The target was a barstar from Cyanophyceae, a member of the protein family known for inhibiting the ribonuclease barnase.

Target sequence: MNNILATLQGDREPGIYTITGDLALDELIAACEERHFKLFVIEGDRIASKSDFLRESSQVMNFPDYFGANWDGFEECLTDLEWLPANGYVVLYLHPEHFATAQPDDWAVLISILRSAVEQWKDTESPLFVFLQPHPSSSIEFEKL

Starting binder, a 79-residue minibinder: NNPLEGLTPEEIKEREARNKVTYRELRLGYQAAFRKAEAAALAGADPEIIRELEETKERKRKEVAAVVKMMRAEARASQ

In silico complex, binder last:
Amino acid sequence: MNNILATLQGDREPGIYTITGDLALDELIAACEERHFKLFVIEGDRIASKSDFLRESSQVMNFPDYFGANWDGFEECLTDLEWLPANGYVVLYLHPEHFATAQPDDWAVLISILRSAVEQWKDTESPLFVFLQPHPSSSIEFEKL
Amino acid sequence: NNPLEGLTPEEIKEREARNKVTYRELRLGYQAAFRKAEAAALAGADPEIIRELEETKERKRKEVAAVVKMMRAEARASQ
């Protein structure tokens, strides 16, 4: 938990990270509120497909009515976020292994979009952080916190 | 310092609309450059080609970042 908070304070660059320790969601919520960050919690237990992910993420991020429910639309909305102005954006994706295992090609597209978006928001006043919390036995690996 | 100083409400609205169009165009250009650099790296392209694609990507990324900064500053000024 302290590594996540330190990352939000600027001790690490914006990026995609794997959380391997205990997560105190209430503490993360409070830290984001204190910093005027927008926190998006995607619960992946019931996300096993591209359509599941697009539906859930669009609801979590309040995507506007023009959202076409495809990868291009997701990328456009994730890199816009005009309707949710903030000092930073945090995506917490819980149990991502269900999607990654069921549809690995679409999972790779999602990761490419997340990397592109993180780079686009970098050096702006509203950086994007992505925290993945897979099951410990999962093969999903990004820089660990 | 107020970049909107002296503008009418209609002028502010039109400026915001133009900035949104510019921002969208720059994002699309950056995203295309990102995908091109990513594809070249995955294909094992000539290191010089990969370097040139990465430089183009970085230039476009900086253009997007500058517009985001400008639009956020103007949004604060209009509050």
């Amino acid at each position: 938990m302290n590594n996540i908070l330190a990352t939000l304070q600027g001790d690490r660059e914006p990026g995609i990270y794997t959380i391997t320790g205990d997560l105190a969601l209430d503490e993360l919520i409070a830290a984001c509120e204190e910093r005027h960050f927008k926190l998006f919690v995607i619960e992946g237990d019931r996300i096993a497909s591209k359509s599941d992910f697009l539906r859930e993420s669009s609801q979590v991020m309040n995507f506007p009515d023009y959202f076409g429910a495809n990868w291009d639309g997701f990328e456009e909305c994730l890199t816009d976020l005009e309707w949710l102005p903030a000092n930073g954006y945090v995506v917490l994706y819980l149990h991502p292994e269900h999607f990654a295992t069921a549809q690995p090609d679409d999972w790779a597209v999602l990761i490419s979009i997340l990397r592109s978006a993180v780079e686009q928001w970098k050096d702006t006043e509203s950086p994007l952080f992505v925290f993945l919390q897979p099951h410990p036995s999962s093969s999903i690996e990004f820089e660990k916190l | 310092n107020n970049p909107l100083e002296g503008l009418t409400p209609e002028e502010i609205k039109e400026r915001e609309a133009r900035n949104k169009v510019t921002y969208r165009e720059l994002r699309l250009g950056y995203q295309a450059a990102f995908r091109k650099a990513e594809a070249a790296a995955l294909a094992g392209a000539d290191p010089e080609i990969i370097r040139e694609l990465e430089e183009t990507k970085e230039r476009k990324r900086k253009e997007v970042a500058a517009v985001v900064k400008m639009m956020r500053a103007e949004a604060r000024a209009s509050q």

The site was largely acidic. It comprised two helical stretches of the target, E75 to D80 and S112 to W121, along with loop residues E82, A86 and K122 to S126. Binder helix 1 lay mainly against the helical parts, while helix 2 ran from target E119 along the following loop.

All structures and changes in binding described here were computed, and none was checked by experiment. Each trial was made on, and compared with, the best design so far, called the template.

## Trial 1: Q31N

Q31N reduced predicted binding. On binder helix 1, Q31 had rested against target E75 and hydrogen-bonded to T79. Asparagine keeps the amide but is one carbon shorter, so it may have fallen short of these partners, although the variant could not be placed reliably.

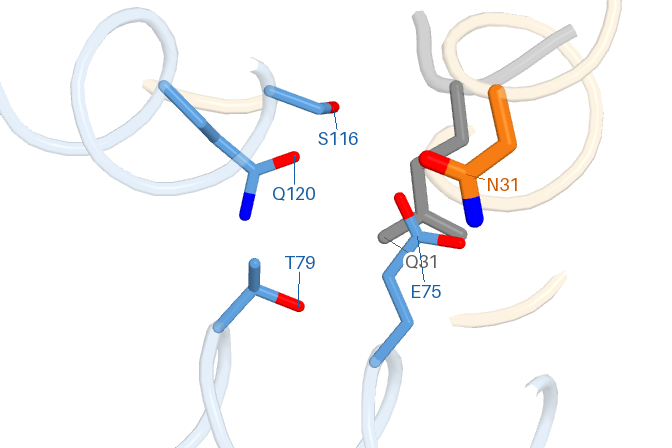
Q31N near target E75 and T79, with the old side chain in gray, the new one in orange and target residues in blue. These views use one predicted model apiece and draw its polar contacts as dashes; the text goes by what most predictions agree on, which may be fewer bonds.

## Trial 2: Q31R

Q31R was predicted to be strongly beneficial. Arginine gave up the hydrogen bond to target T79 but lay against both E75 and E76, forming a salt bridge with E76. Binder R27 also gained a hydrogen bond to that residue's backbone. A long, positive side chain probably suited this acidic patch, and the variant became the template.

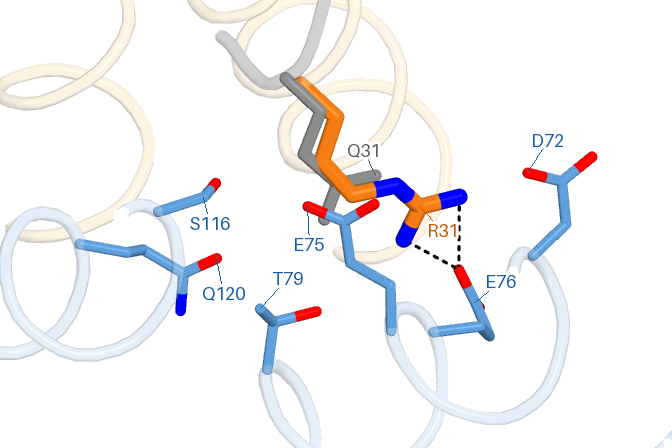
Q31R beside target E75, E76 and T79.

## Trial 3: F34L

With F34L, predicted binding was greatly reduced. The helix 1 phenylalanine had covered target R115, S116 and E119. No dependable binding mode emerged with leucine, suggesting that hydrophobicity could not substitute for a broad, flat ring.

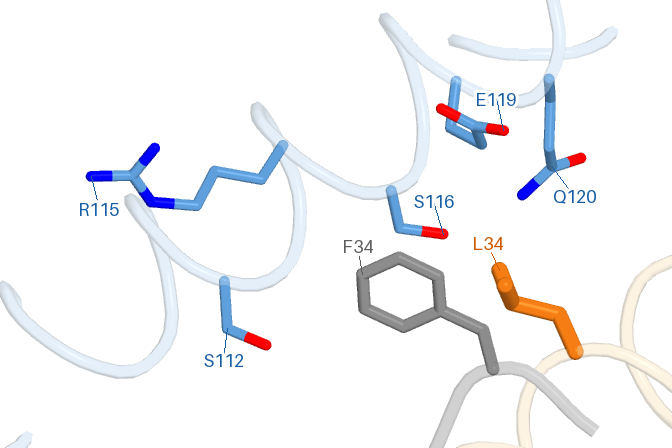
F34L near target R115, S116 and E119.

## Trial 4: R27N+Y30R

R27N+Y30R was predicted to be strongly deleterious. On helix 1, R27 had formed salt bridges with target E76 and D80 and hydrogen-bonded to T79, while Y30 touched Q120 and bonded to the S116 backbone. The variant's placement was uncertain, and either replacement could have been responsible.

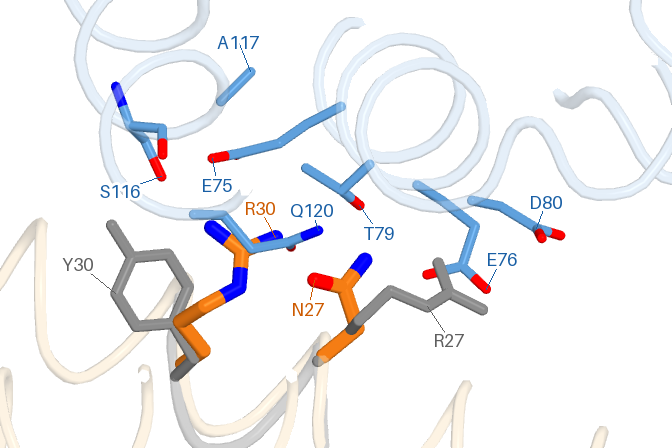
R27N+Y30R overlaid on the template's pose, near target E76, T79, D80, S116 and Q120.

## Trial 5: L28K

L28K left predicted binding essentially unchanged. This helix 1 leucine had only grazed target E76, and lysine found no lasting partner. Positive charge apparently added little unless it was positioned to pair with the target.

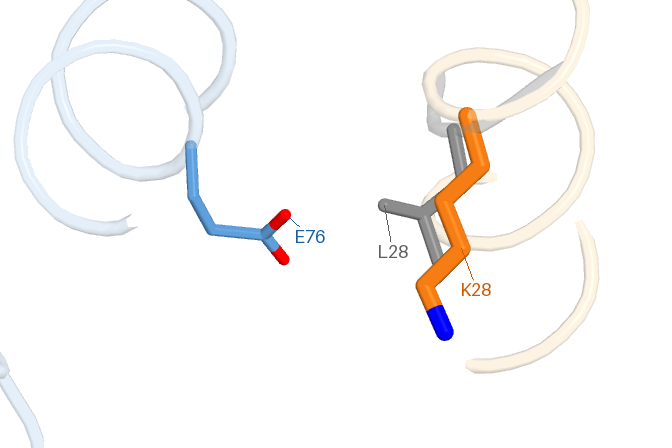
L28K near target E76.

## Trial 6: K69R

K69R was predicted to be about neutral. The lysine on helix 2 had scarcely reached target E125, whereas arginine hydrogen-bonded to the D123 backbone. That new bond brought no clear gain, so the template kept its lysine.

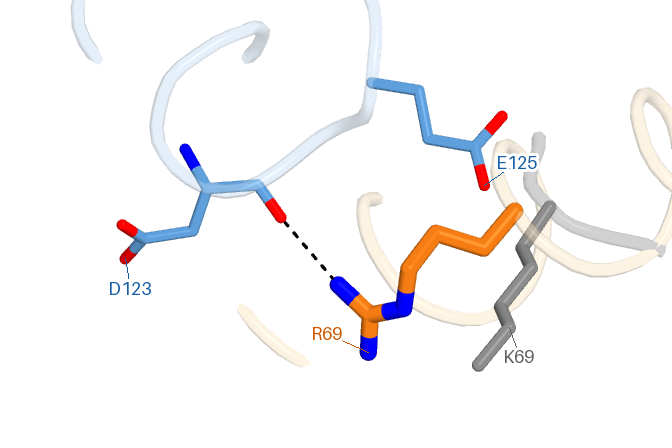
K69R beside target D123 and E125.

## Trial 7: R61K

Predicted binding was sharply reduced by R61K. From helix 2, R61 had leaned on target E119, hydrogen-bonded to the K122 backbone and formed a salt bridge with D123. Lysine preserved the charge but gave no trustworthy pose. Arginine's wider guanidinium group was probably needed to engage these partners together.

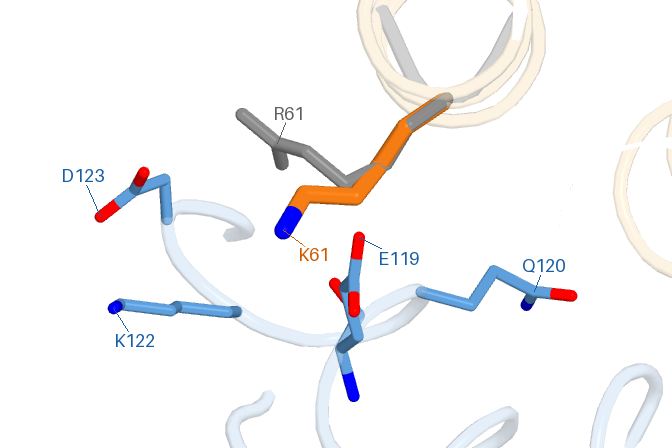
R61K overlaid on the template's pose, near target E119, K122 and D123.

## Trial 8: Y30F

Y30F improved predicted binding and was carried forward. Removing the hydroxyl cost a hydrogen bond to the target S116 backbone, but the ring now lay against E119 as well as Q120. Ring packing seemed to matter more here than that bond.

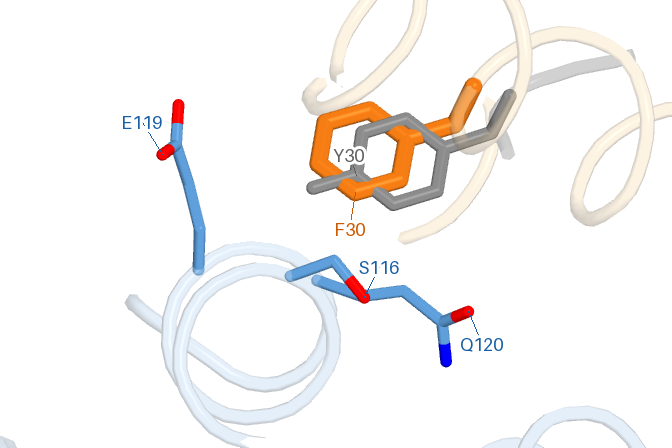
Y30F against target S116, E119 and Q120.

## Trial 9: R27L

The replacement R27L was predicted to be highly deleterious. Arginine had formed a salt bridge with target E76, hydrogen-bonded to its backbone and to T79, and touched D80 and Q120. Leucine retained only the Q120 contact, and binder R31 switched its salt bridge from E76 to E75. A nonpolar side chain apparently could not sustain this polar network.

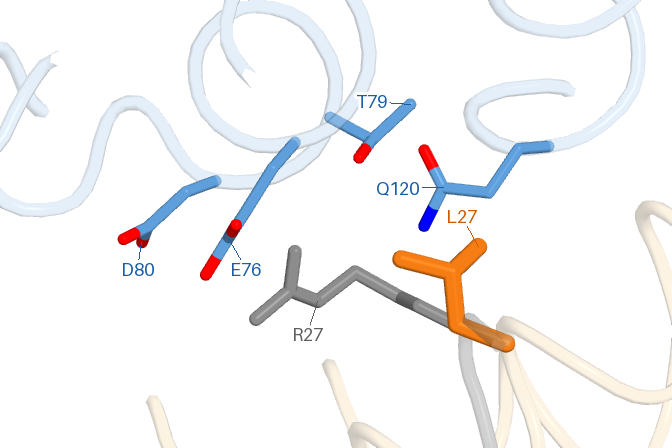
R27L near target E76, T79, D80 and Q120.

## Trial 10: V64I

Predicted binding was about the same with V64I. Both residues rested against target Q120 from helix 2, and the extra carbon found no new partner. Valine stayed in the template.

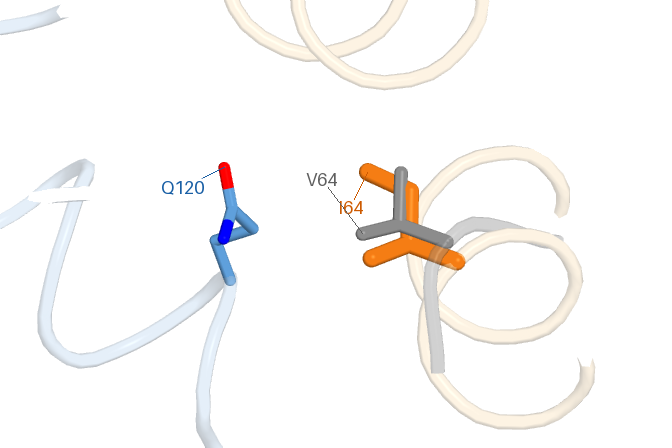
V64I beside target Q120.

## Trial 11: R31K+R76G

R31K+R76G reduced predicted binding. In the current template, R31 had both a salt bridge with target E76 and a hydrogen bond to T79; lysine merely touched E75. Near the end of helix 2, glycine removed the salt bridge from binder R76 to target E125. Either loss may have contributed, despite a new salt bridge between binder R27 and target D80.

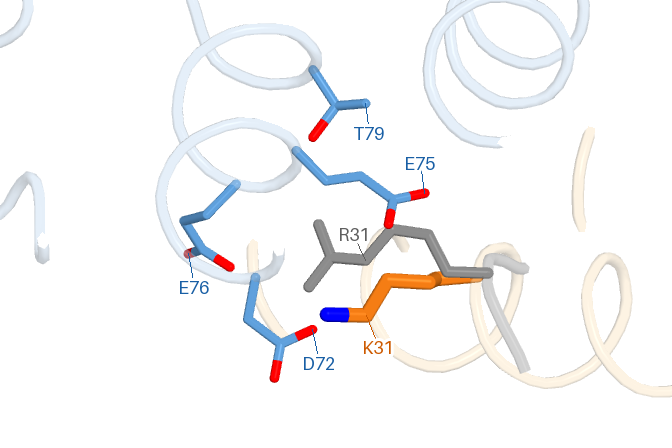
R31K near target E75, E76 and T79.

## Trial 12: F34T+R35H

F34T+R35H was predicted to be very deleterious, and the complex could not be modelled with confidence. Threonine removed the ring covering target R115, S116 and E119. Histidine, shorter and mostly uncharged, replaced a helix 1 arginine that had paired with target E75 and hydrogen-bonded to S112. Their separate costs remained unknown.

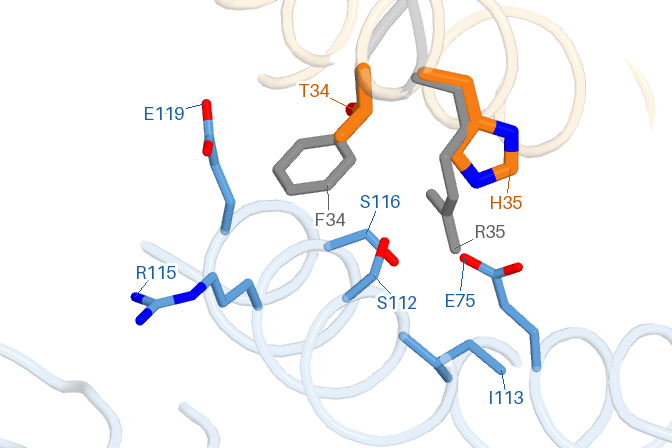
F34T+R35H overlaid on the template's pose, near target E75, S112, R115, S116 and E119.

## Trial 13: F34H

F34H greatly reduced predicted binding. Histidine touched target S116, E119 and Q120 but not R115, and the binder shifted. Binder K20 lost its salt bridge with target E82, while binder Y23 moved from target T79 to T124 and E125. A smaller, more polar ring seemed unable to hold the original arrangement.

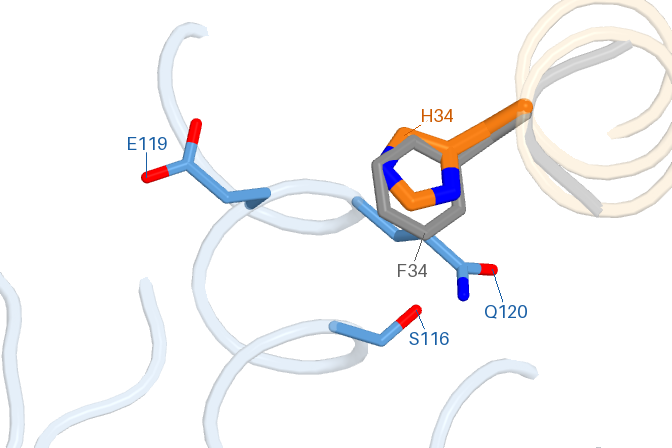
F34H beside target S116, E119 and Q120, with the template overlaid on the new pose.

## Trial 14: F34M+R35K

With F34M+R35K, predicted binding was much reduced and no reliable pose was found. Methionine kept hydrophobic character over target R115, S116 and E119, and lysine kept the charge that had paired with E75. Losing the ring could have been enough, judging from the single replacements at position 34, so the effect of R35K was unresolved.

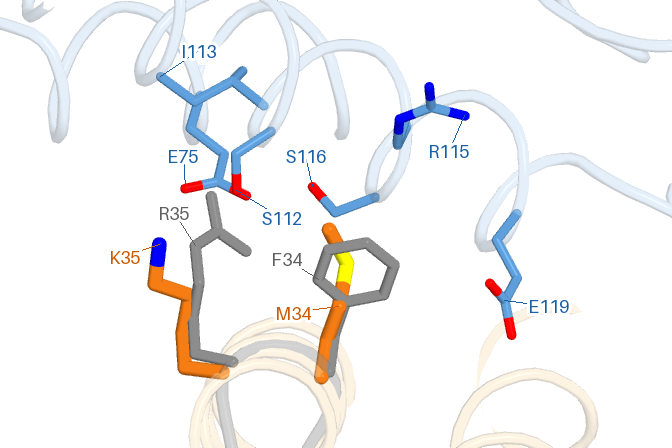
F34M+R35K overlaid on the template's pose, near target E75, S112, R115, S116 and E119.

## Trial 15: F30T+R31Y

The pair F30T+R31Y was predicted to be strongly deleterious. It removed both the ring lying against target E119 and Q120 and the positive charge paired with E76. Either loss was a plausible cause, but the uncertain structure left the new contacts unknown.

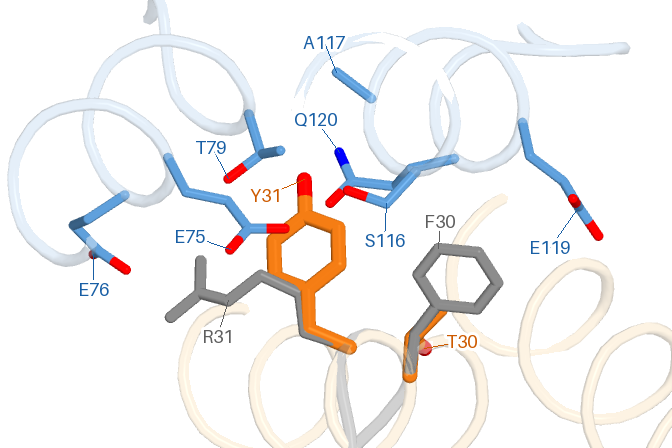
F30T+R31Y overlaid on the template's pose, near target E75, E76, T79, E119 and Q120.

## Trial 16: E38V+R76K

Predicted binding was greatly reduced with E38V+R76K. On helix 1, E38 had hydrogen-bonded to target S112, and on helix 2, binder R76 had paired with target E125. Neither new residue held a stable contact. The binder shifted, also breaking its K20 salt bridge with target E82. Both original residues may have helped position it, but their roles were not separated.

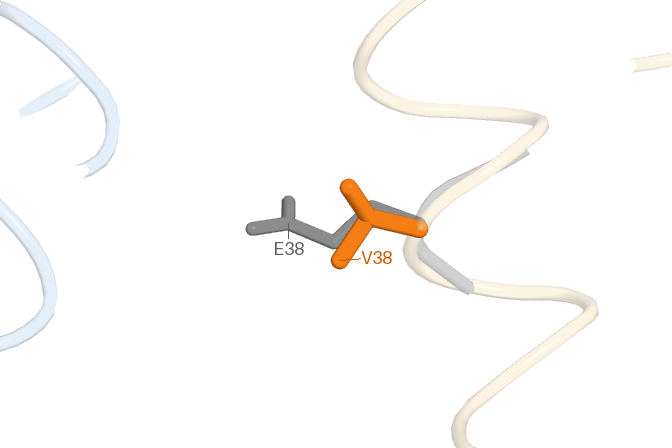
E38V with the template overlaid on the new pose and no target residue near enough to be drawn.

## Trial 17: K69R+R72K

K69R+R72K was predicted to be beneficial and became the template. R69 hydrogen-bonded to the target D123 backbone and lay against T124 and E125. K72 kept the arginine's hydrogen bonds to target S126 and the A86 backbone, lost one to Y89, and also settled against T124 and E125. Binder A65 gained contact with target D123.

A closer fit of helix 2 along this loop may explain the gain. K69R alone had been about neutral on an earlier template, but R72K was never tried alone, so the credit belonged to the pair.

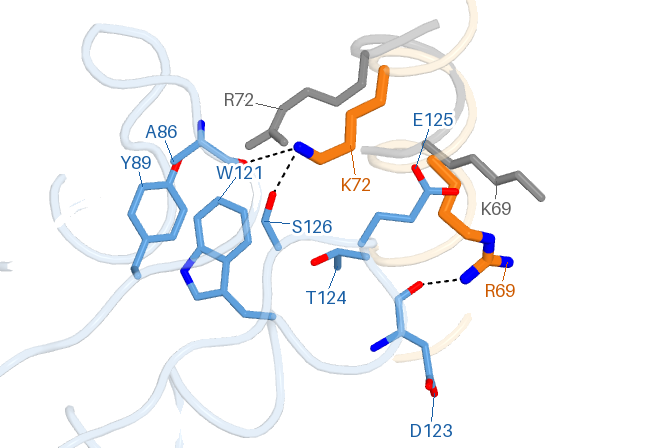
K69R+R72K beside target A86, Y89 and D123 to S126.

## Trial 18: F34D

F34D was predicted to be severely deleterious, with no convincing placement of the binder. Aspartate removed the ring spanning target R115, S116 and E119. Its negative charge near E119 may have compounded the loss, although uncharged replacements here had also fared badly.

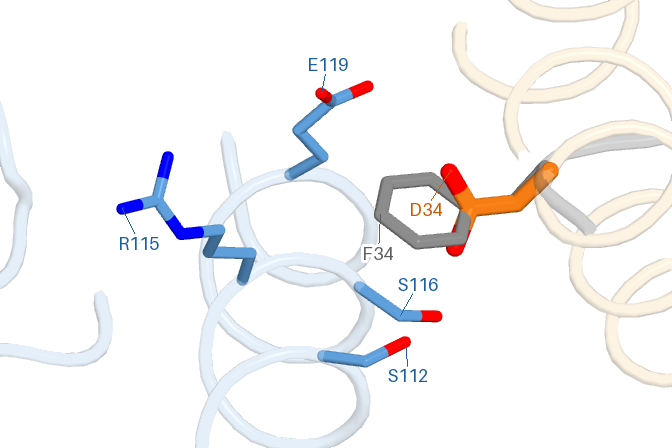
F34D overlaid on the template's pose, near target R115, S116 and E119.

## Trial 19: F30H+V68H

F30H+V68H left predicted binding roughly unchanged and was not adopted. H30 lost phenylalanine's contact with target S116 but stayed against E119 and Q120, hydrogen-bonding to both. On helix 2, H68 kept valine's contact with target T124 and also reached W121. These gains may have been offset as binder Y23 and R27 lost hydrogen bonds to the target backbone at T79 and E76, respectively.

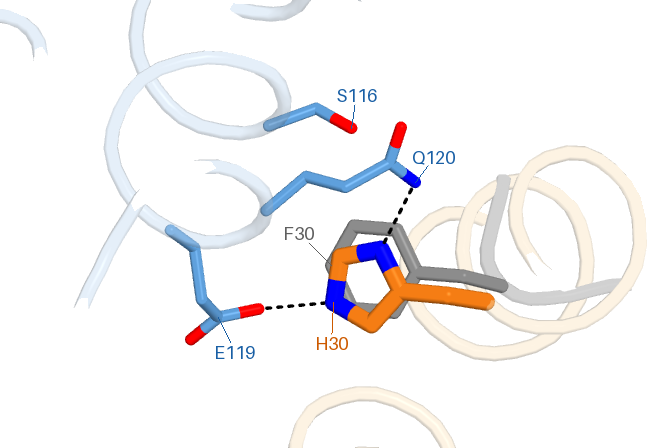
F30H beside target S116, E119 and Q120.

## The best design

The best design carried Y30F+Q31R+K69R+R72K. Its predicted binding was greatly improved over the start, and its interface was modelled with confidence.

Final sequence: NNPLEGLTPEEIKEREARNKVTYRELRLGFRAAFRKAEAAALAGADPEIIRELEETKERKRKEVAAVVRMMKAEARASQ

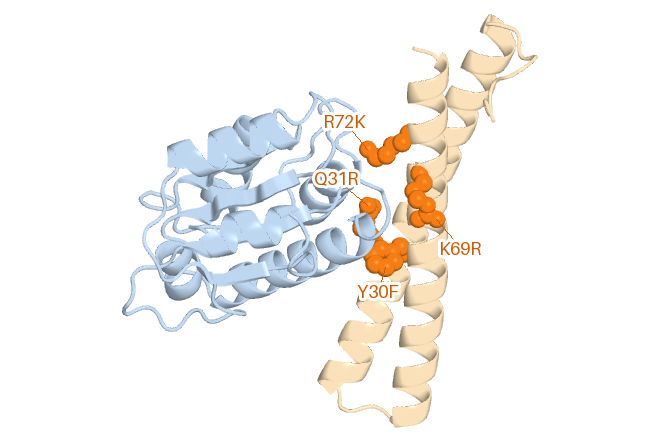
The final complex, with the target in pale blue, the binder in pale orange and the changed side chains as orange spheres.

## What this target wanted

On helix 1, the predictions favored arginines at binder positions 27 and 31, facing the target patch of E75, E76, T79 and D80. They also favored phenylalanine at 34, over target R115, S116 and E119, where no alternative tried was tolerated. Position 30 suited a ring against target E119 and Q120: phenylalanine did better than tyrosine, and histidine was tolerated alongside V68H.

On helix 2, the predictions favored arginine at 61, linking target E119, K122 and D123, and the R69 and K72 pair along the target's D123 to S126 loop. Binder R35, E38 and R76 seemed worth keeping, though they were only replaced in pairs. Positions 28 and 64 were indifferent to the replacements tried.

The changes to avoid were a smaller or non-aromatic residue at 34, a nonpolar one at 27, a short amide at 31 and lysine at 61. Positive charge alone was not enough on this acidic surface: the predictions favored side chains with the reach and shape to engage several target residues at once.